# Design review: a nanobody against a stress-response A/B barrel protein

The starting design is a 120-residue nanobody that sits across a helix and a neighbouring strand of its target, a stress-response A/B barrel domain-containing protein from Actinomycetota.

Target sequence: MRRPVPGRAGPGRTLAGHSNEGKTMFRHVVLFTWAQEATEEQKAKIAEELRRLPGVISEIRAYTVGADAGVNPGNHQFAVVADFDDVDDYLVYRDHPAHQAVIAEHIKPVLASRAAAQFEV

Starting design: QWQLVESGGGLVQAGGSLRLSCTASGFTNPIYITGWYRQTAGNEREWVALILSDGSIQYADSVKGRFTISRDNAKNTVYLQMNSLKPEDTAVYYCTAVVDETPWTLIKYWGQGTPVTVSS

A model of the two together, with the target as the first chain:
Amino acid sequence: MRRPVPGRAGPGRTLAGHSNEGKTMFRHVVLFTWAQEATEEQKAKIAEELRRLPGVISEIRAYTVGADAGVNPGNHQFAVVADFDDVDDYLVYRDHPAHQAVIAEHIKPVLASRAAAQFEV
Amino acid sequence: QWQLVESGGGLVQAGGSLRLSCTASGFTNPIYITGWYRQTAGNEREWVALILSDGSIQYADSVKGRFTISRDNAKNTVYLQMNSLKPEDTAVYYCTAVVDETPWTLIKYWGQGTPVTVSS
Repeated sequence: MRRPVPGRAGPGRTLAGHSNEGKTMFRHVVLFTWAQEATEEQKAKIAEELRRLPGVISEIRAYTVGADAGVNPGNHQFAVVADFDDVDDYLVYRDHPAHQAVIAEHIKPVLASRAAAQFEV
Repeated sequence: QWQLVESGGGLVQAGGSLRLSCTASGFTNPIYITGWYRQTAGNEREWVALILSDGSIQYADSVKGRFTISRDNAKNTVYLQMNSLKPEDTAVYYCTAVVDETPWTLIKYWGQGTPVTVSS
């Protein structure tokens, strides 16, 4: 992984903010649907806690968190897309105490269903 | 284009103090989190301190009470005041910025690092 040269102006040319020029990344996608009793406050807290993770987990390169837009019936309600340099970095994230705490304290109490896929990009 | 420039590292005796600075420039989207990581030889980078755009602050347990993060928004500069330094604080310290490229996509950027050596 090469860091930008000091003195260069502006964000790198990766456009969507991704910094790895010419390298593949490992993308983890997870979809959630919340239990019927989940409140809007609980859902907002989940998003808030997840969005803090890039600040404390070095291996996260890019991190997308969003509620489903509600266009089609049957969609999952919530999505997380996380990008890593490779599968080993994803495994560090998977087992990271900060990530596990969000799962245990905020997600699991209101989780109805989960689906996931992972691939190189 | 964008830059994160760290300064303030150096050699200091145990019990001493250093103040690190990181100036951000050239980012066209809002910075959501600014913070510091450190990396000791042979180890992974570890989180030290962060400050969110709403002003909330978090510290790693290993530095609580000794390190203070602060921010000067007018200068786009974040500071890490490191007091009561120990030899185990010896590391390369990296400034990071997590940028809100869209309201739902966060991208992390890294500075070049500034070395800190704490002698016993």

Numbering is sequential along each chain, with no antibody scheme. The binder's CDR3 pairs backbone to backbone with the target strand at Arg61, Tyr63 and Val65. CDR1, CDR2 and framework residues, including Tyr37 and Trp47, cover the target from Arg51 to Ser58. Every structure and effect here comes from a computed prediction of the interface, not a measurement.

## 1. G26L, T28D and Y109T

The binder's Gly26 and Thr28 in CDR1 and Tyr109 in CDR3 make no consistent target contact. With G26L, T28D and Y109T together, predicted binding drops sharply. The candidate cannot be placed reliably, and the contacts neither explain this nor single out a mutation.

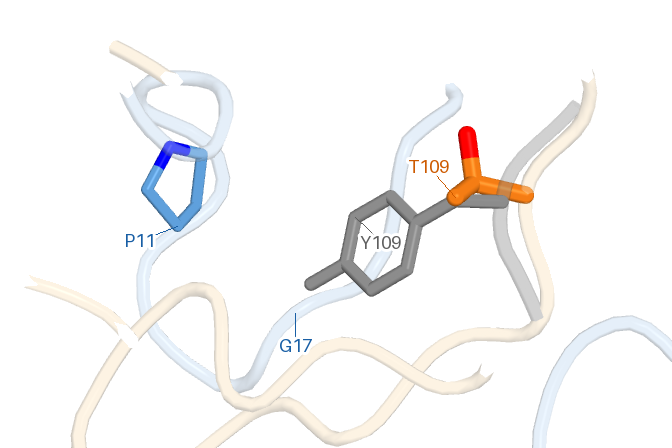
Y109T overlaid on the earlier pose, with the old side chain gray, the new one orange, and target Pro11 and Gly17 blue. Throughout, dashed lines are the polar contacts of just the one model drawn; some don't hold up in repeat predictions, and the text doesn't count them.

## 2. L106Y

Leu106 in CDR3 rests against target Arg51 and pairs with the backbone of Tyr63. With L106Y, the binder is predicted to hold the target far more loosely. No dependable pose emerges, perhaps because the ring is too bulky for the space between helix and strand.

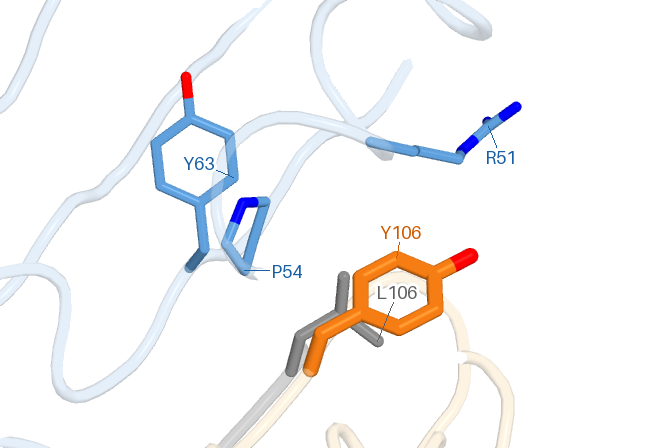
L106Y beside target Arg51, Pro54 and Tyr63.

## 3. Y32D

Tyr32 in CDR1 also lies against target Arg51. The Y32D variant shows reduced predicted binding. Asp32 only grazes the arginine, and binder Tyr37 and Lys108 each lose some contact. A ring's broad surface seems more useful here than a short side chain of complementary charge.

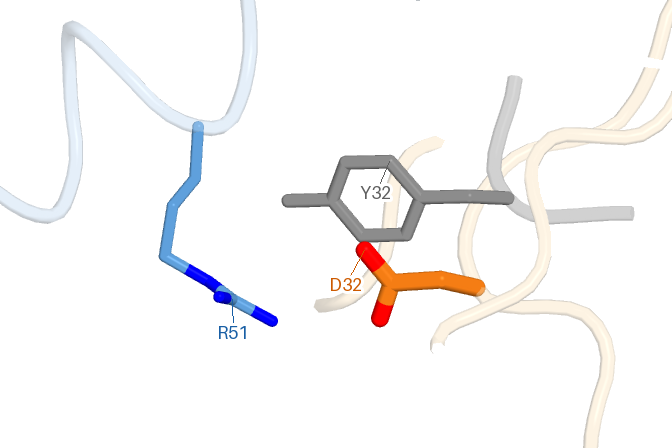
Y32D beside target Arg51.

## 4. L52F

Leu52 in CDR2 touches target Arg52. With L52F, modelled binding rises sharply, and this becomes the working design. Phe52 keeps the contact as the pose shifts, while binder Leu50 reaches target Val56 and binder Ser56 hydrogen-bonds to Arg52. The flat ring probably suits the arginine better.

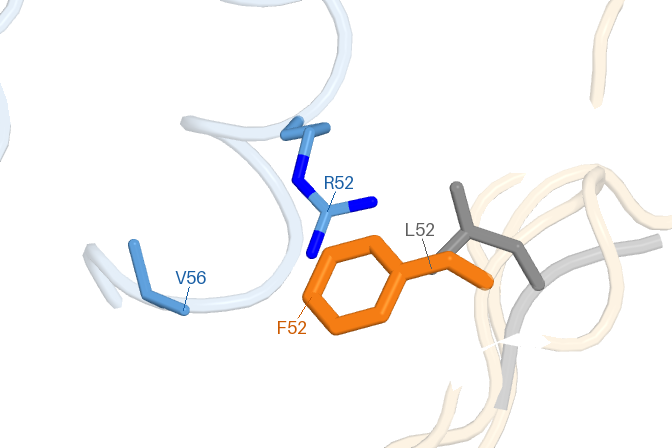
L52F beside target Arg52 and Val56.

## 5. D54I, W104V and L106Y

Asp54 in CDR2 sits near the like-charged target Glu48. In CDR3, Trp104 touches target Val65 and Gly66, and Leu106 meets Arg51 and Tyr63. Carrying D54I, W104V and L106Y, the candidate is predicted to bind far more loosely.

Ile54 makes no lasting contact, Val104 touches target Thr64 and Val65, and Tyr106 keeps leucine's partners. The pose shifts, costing contacts with target Arg52 and Pro54. L106Y is a plausible cause given candidate 2, but is not isolated here.

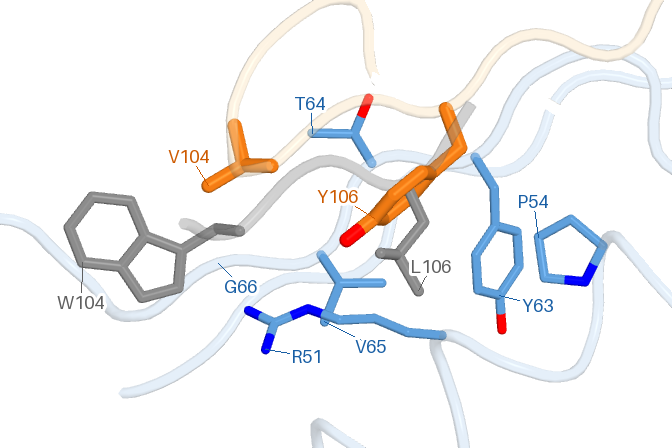
W104V and L106Y with target Arg51, Pro54 and Tyr63 through Gly66.

## 6. I33L

Ile33 in CDR1 touches target Arg52 and Gly55. The I33L variant shows weaker computed binding. In a shifted pose, Leu33 keeps only Gly55, and the contacts gained by binder Leu50 and Ser56 disappear. Since these side chains are isomers, the position of the branch likely matters.

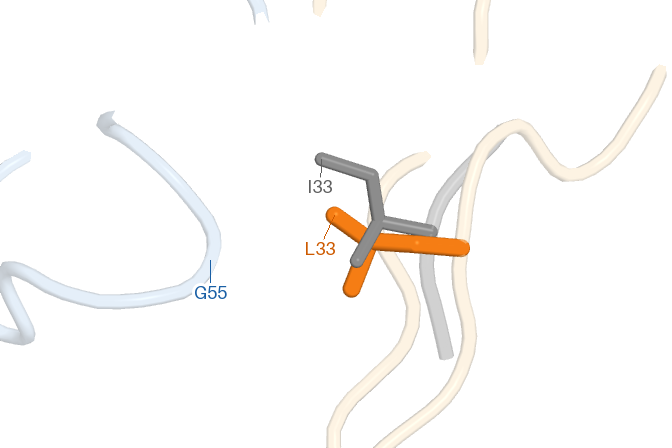
I33L beside target Gly55, with the old binder overlaid on the new pose.

## 7. Y32H, F52D and L106T

Binder Tyr32 and Leu106 both contact target Arg51, the tyrosine now also by hydrogen bond, while Phe52 lies on target Arg52. With Y32H, F52D and L106T, predicted binding falls steeply. No reliable pose remains. Removing so much nonpolar surface around the arginines may be responsible, though the mutations' effects cannot be separated.

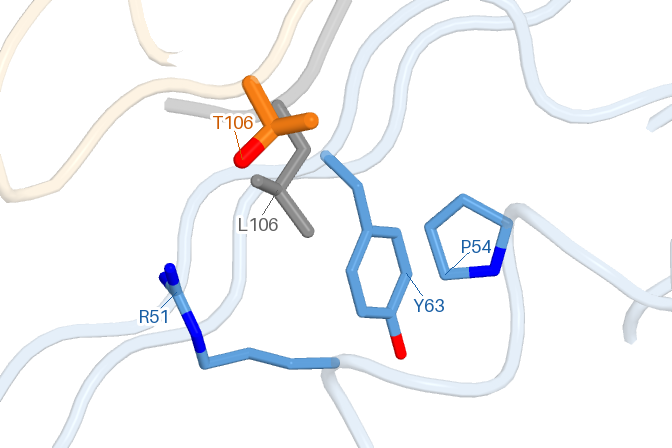
L106T overlaid on the earlier pose, with target Arg51, Pro54 and Tyr63.

## 8. K108V

Lys108 in CDR3 leans on target Pro54, hydrogen-bonds to the backbone of Pro54, Ile57 and Ser58, and pairs with Arg61. With K108V, the binder is expected to bind more loosely. Val108 keeps the pairing and touches Arg61, but the side-chain hydrogen bonds are gone. Lysine's amine probably caps exposed carbonyls at the helix end, which valine cannot do.

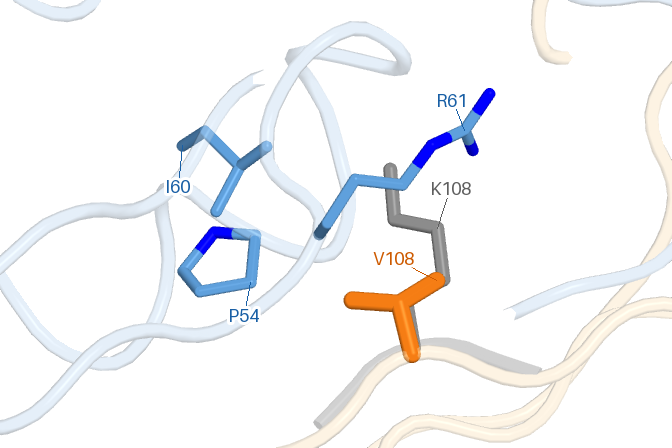
K108V with target Pro54, Ile60 and Arg61, the old binder overlaid on the new pose.

## 9. F52L, D100P and W104V

Binder Phe52 touches target Arg52, Asp100 in CDR3 forms a salt bridge with target Arg51, and Trp104 covers target Val65 and Gly66. The variant combining F52L, D100P and W104V shows improved predicted binding and becomes the working design.

The pose shifts, with Leu52 still on Arg52 and Pro100 making no regular contact. Val104 touches target Thr64 and Val65 and preserves the backbone pairing. Valine may favor the strand shape and proline may stiffen the loop, but neither is tested alone.

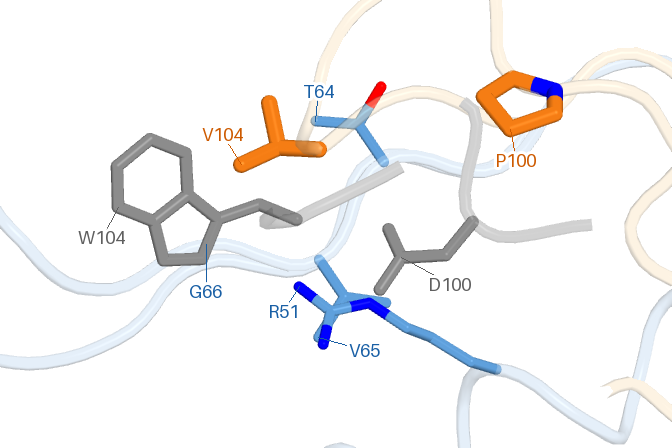
W104V and D100P with target Arg51, Thr64, Val65 and Gly66.

## 10. K108Q

Binder Lys108 still bonds to the backbone of target Pro54, Ile57 and Arg61. With K108Q, modelled binding drops sharply, and the binder's placement becomes uncertain. Glutamine can donate hydrogen bonds but is shorter and neutral, so this result, like K108V, suggests a need for lysine's reach or charge.

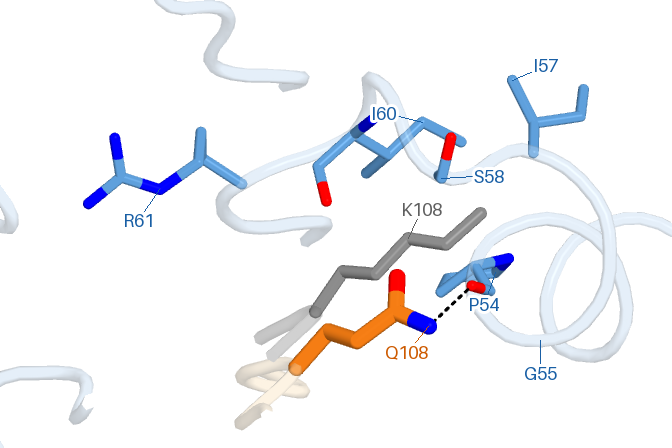
K108Q with target Pro54, Ile57, Ser58 and Arg61.

## 11. L106V

Binder Leu106 lies against target Arg51 and pairs with Tyr63. With L106V, the predicted hold on the target is much looser. The pose shifts, and Val106 keeps the pairing but touches target Pro54 and Tyr63 instead of Arg51. Valine appears too short to reach the arginine.

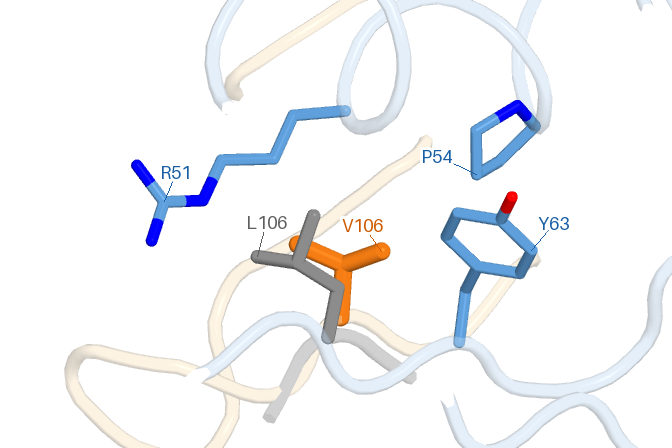
L106V beside target Arg51, Pro54 and Tyr63.

## 12. I107A

Ile107 in CDR3 rests on target Ala62. The I107A variant shows greatly reduced computed binding. Ala107 only brushes target Arg61 and Ala62, and the pose moves. Isoleucine likely supplies both nonpolar bulk and a preference for the strand shape.

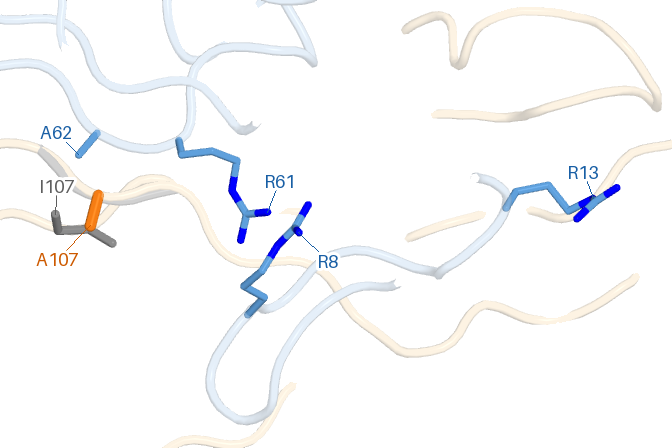
I107A with target Arg8, Arg13, Arg61 and Ala62.

## 13. L52F

Binder Leu52, back since candidate 9, touches target Arg52. With L52F, predicted binding rises, and the mutation joins the working design. Phe52 has the same partner and nothing changes elsewhere, so the contacts alone do not explain the gain. A better fit of ring against arginine would agree with candidate 4.

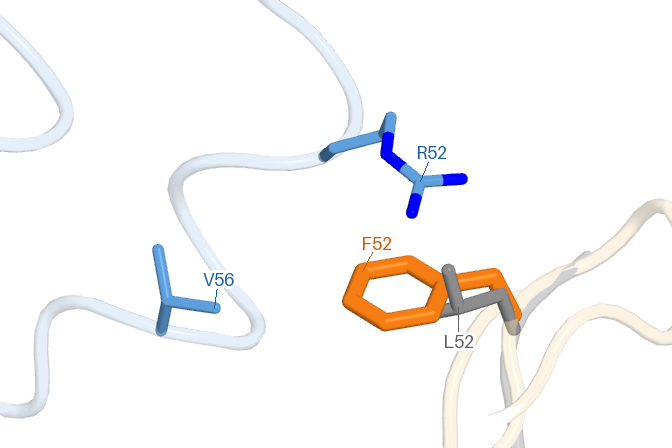
L52F with target Arg52 and Val56.

## 14. L106E

Binder Leu106 offers a nonpolar surface to the positively charged target Arg51. With L106E, the candidate is predicted to bind more loosely. Glu106 forms a salt bridge with Arg51 and stays paired with target Tyr63. The attraction may only partly repay the cost of burying a charge.

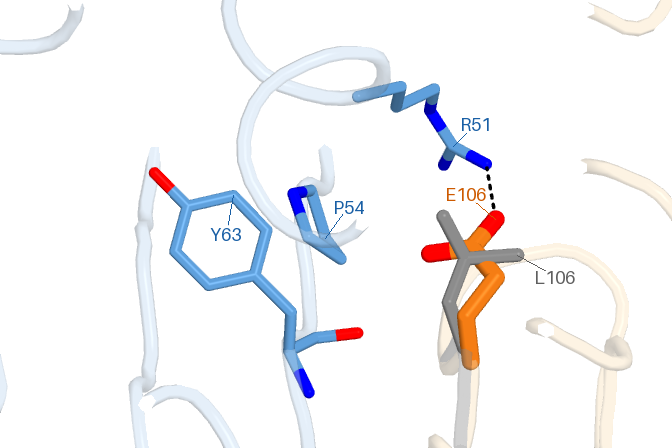
L106E beside target Arg51, Pro54 and Tyr63.

## 15. L106K

The same binder leucine, next to target Arg51 and Tyr63, now becomes lysine. The L106K variant shows much weaker predicted binding, with no trustworthy pose. Repulsion from Arg51 plausibly adds to the cost of burying a charge, consistent with glutamate's milder loss.

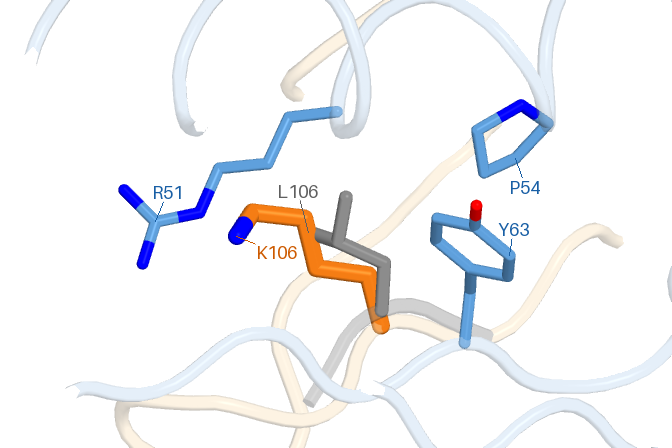
L106K overlaid on the earlier pose, with target Arg51, Pro54 and Tyr63.

## 16. E101I

Glu101 in CDR3 has no persistent target contact. With E101I, modelled binding holds about steady, and the mutation is not kept. Ile101 also finds no partner, although binder Val104 gains contact with target Gly66. Position 101 probably contributes little to the interface.

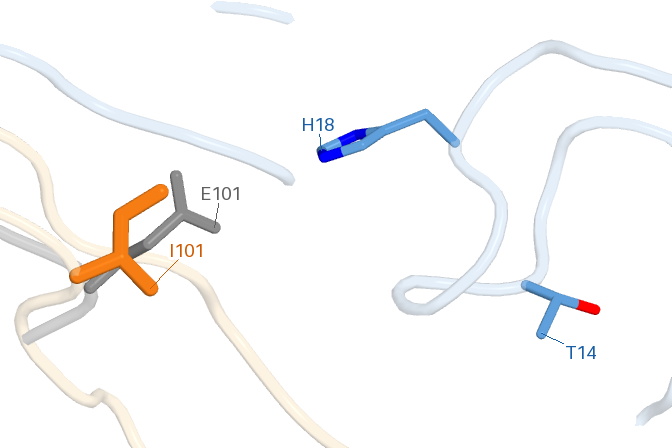
E101I with target Thr14 and His18.

## The final design

Candidate 13 is the best overall. It differs from the start by L52F, D100P and W104V, and is predicted to bind far better, with a confidently modelled interface.

Final sequence: QWQLVESGGGLVQAGGSLRLSCTASGFTNPIYITGWYRQTAGNEREWVALIFSDGSIQYADSVKGRFTISRDNAKNTVYLQMNSLKPEDTAVYYCTAVVPETPVTLIKYWGQGTPVTVSS

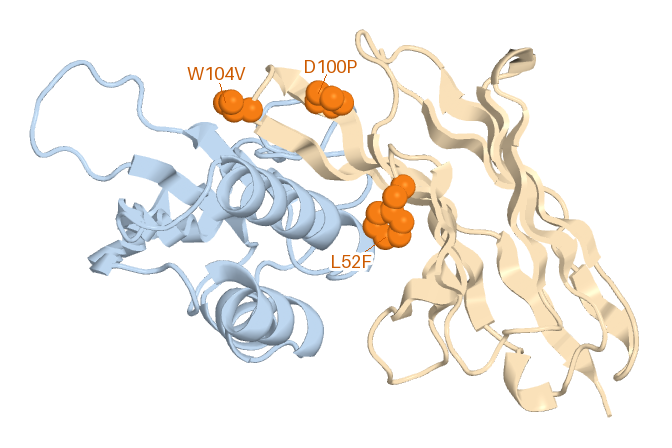
The final complex, with the target pale blue, the binder pale orange and side chains that differ from the start as orange spheres.

## What this target wants

The predictions favor a CDR3 that pairs with the target strand from Arg61 to Val65. Along it, they prefer leucine at 106 against target Arg51, a bulky nonpolar isoleucine at 107 over Ala62, and lysine at 108 reaching the helix end. Binder Pro100 and Val104 are favored as a pair, even without the salt bridge from position 100.

Facing the helix, the predictions favor aromatic rings at binder positions 32 and 52 against the target's arginines, and isoleucine at 33. Framework Tyr37, Trp47 and Trp110 also make contact but remain untested.

The changes to avoid, by these predictions, are a charge, ring or shorter side chain at binder position 106, a shorter neutral residue at 108, alanine at 107 and leucine at 33. Target Arg51 may seem to invite an acidic partner, yet at binder positions 32 and 106 the models prefer an uncharged surface that fits it closely.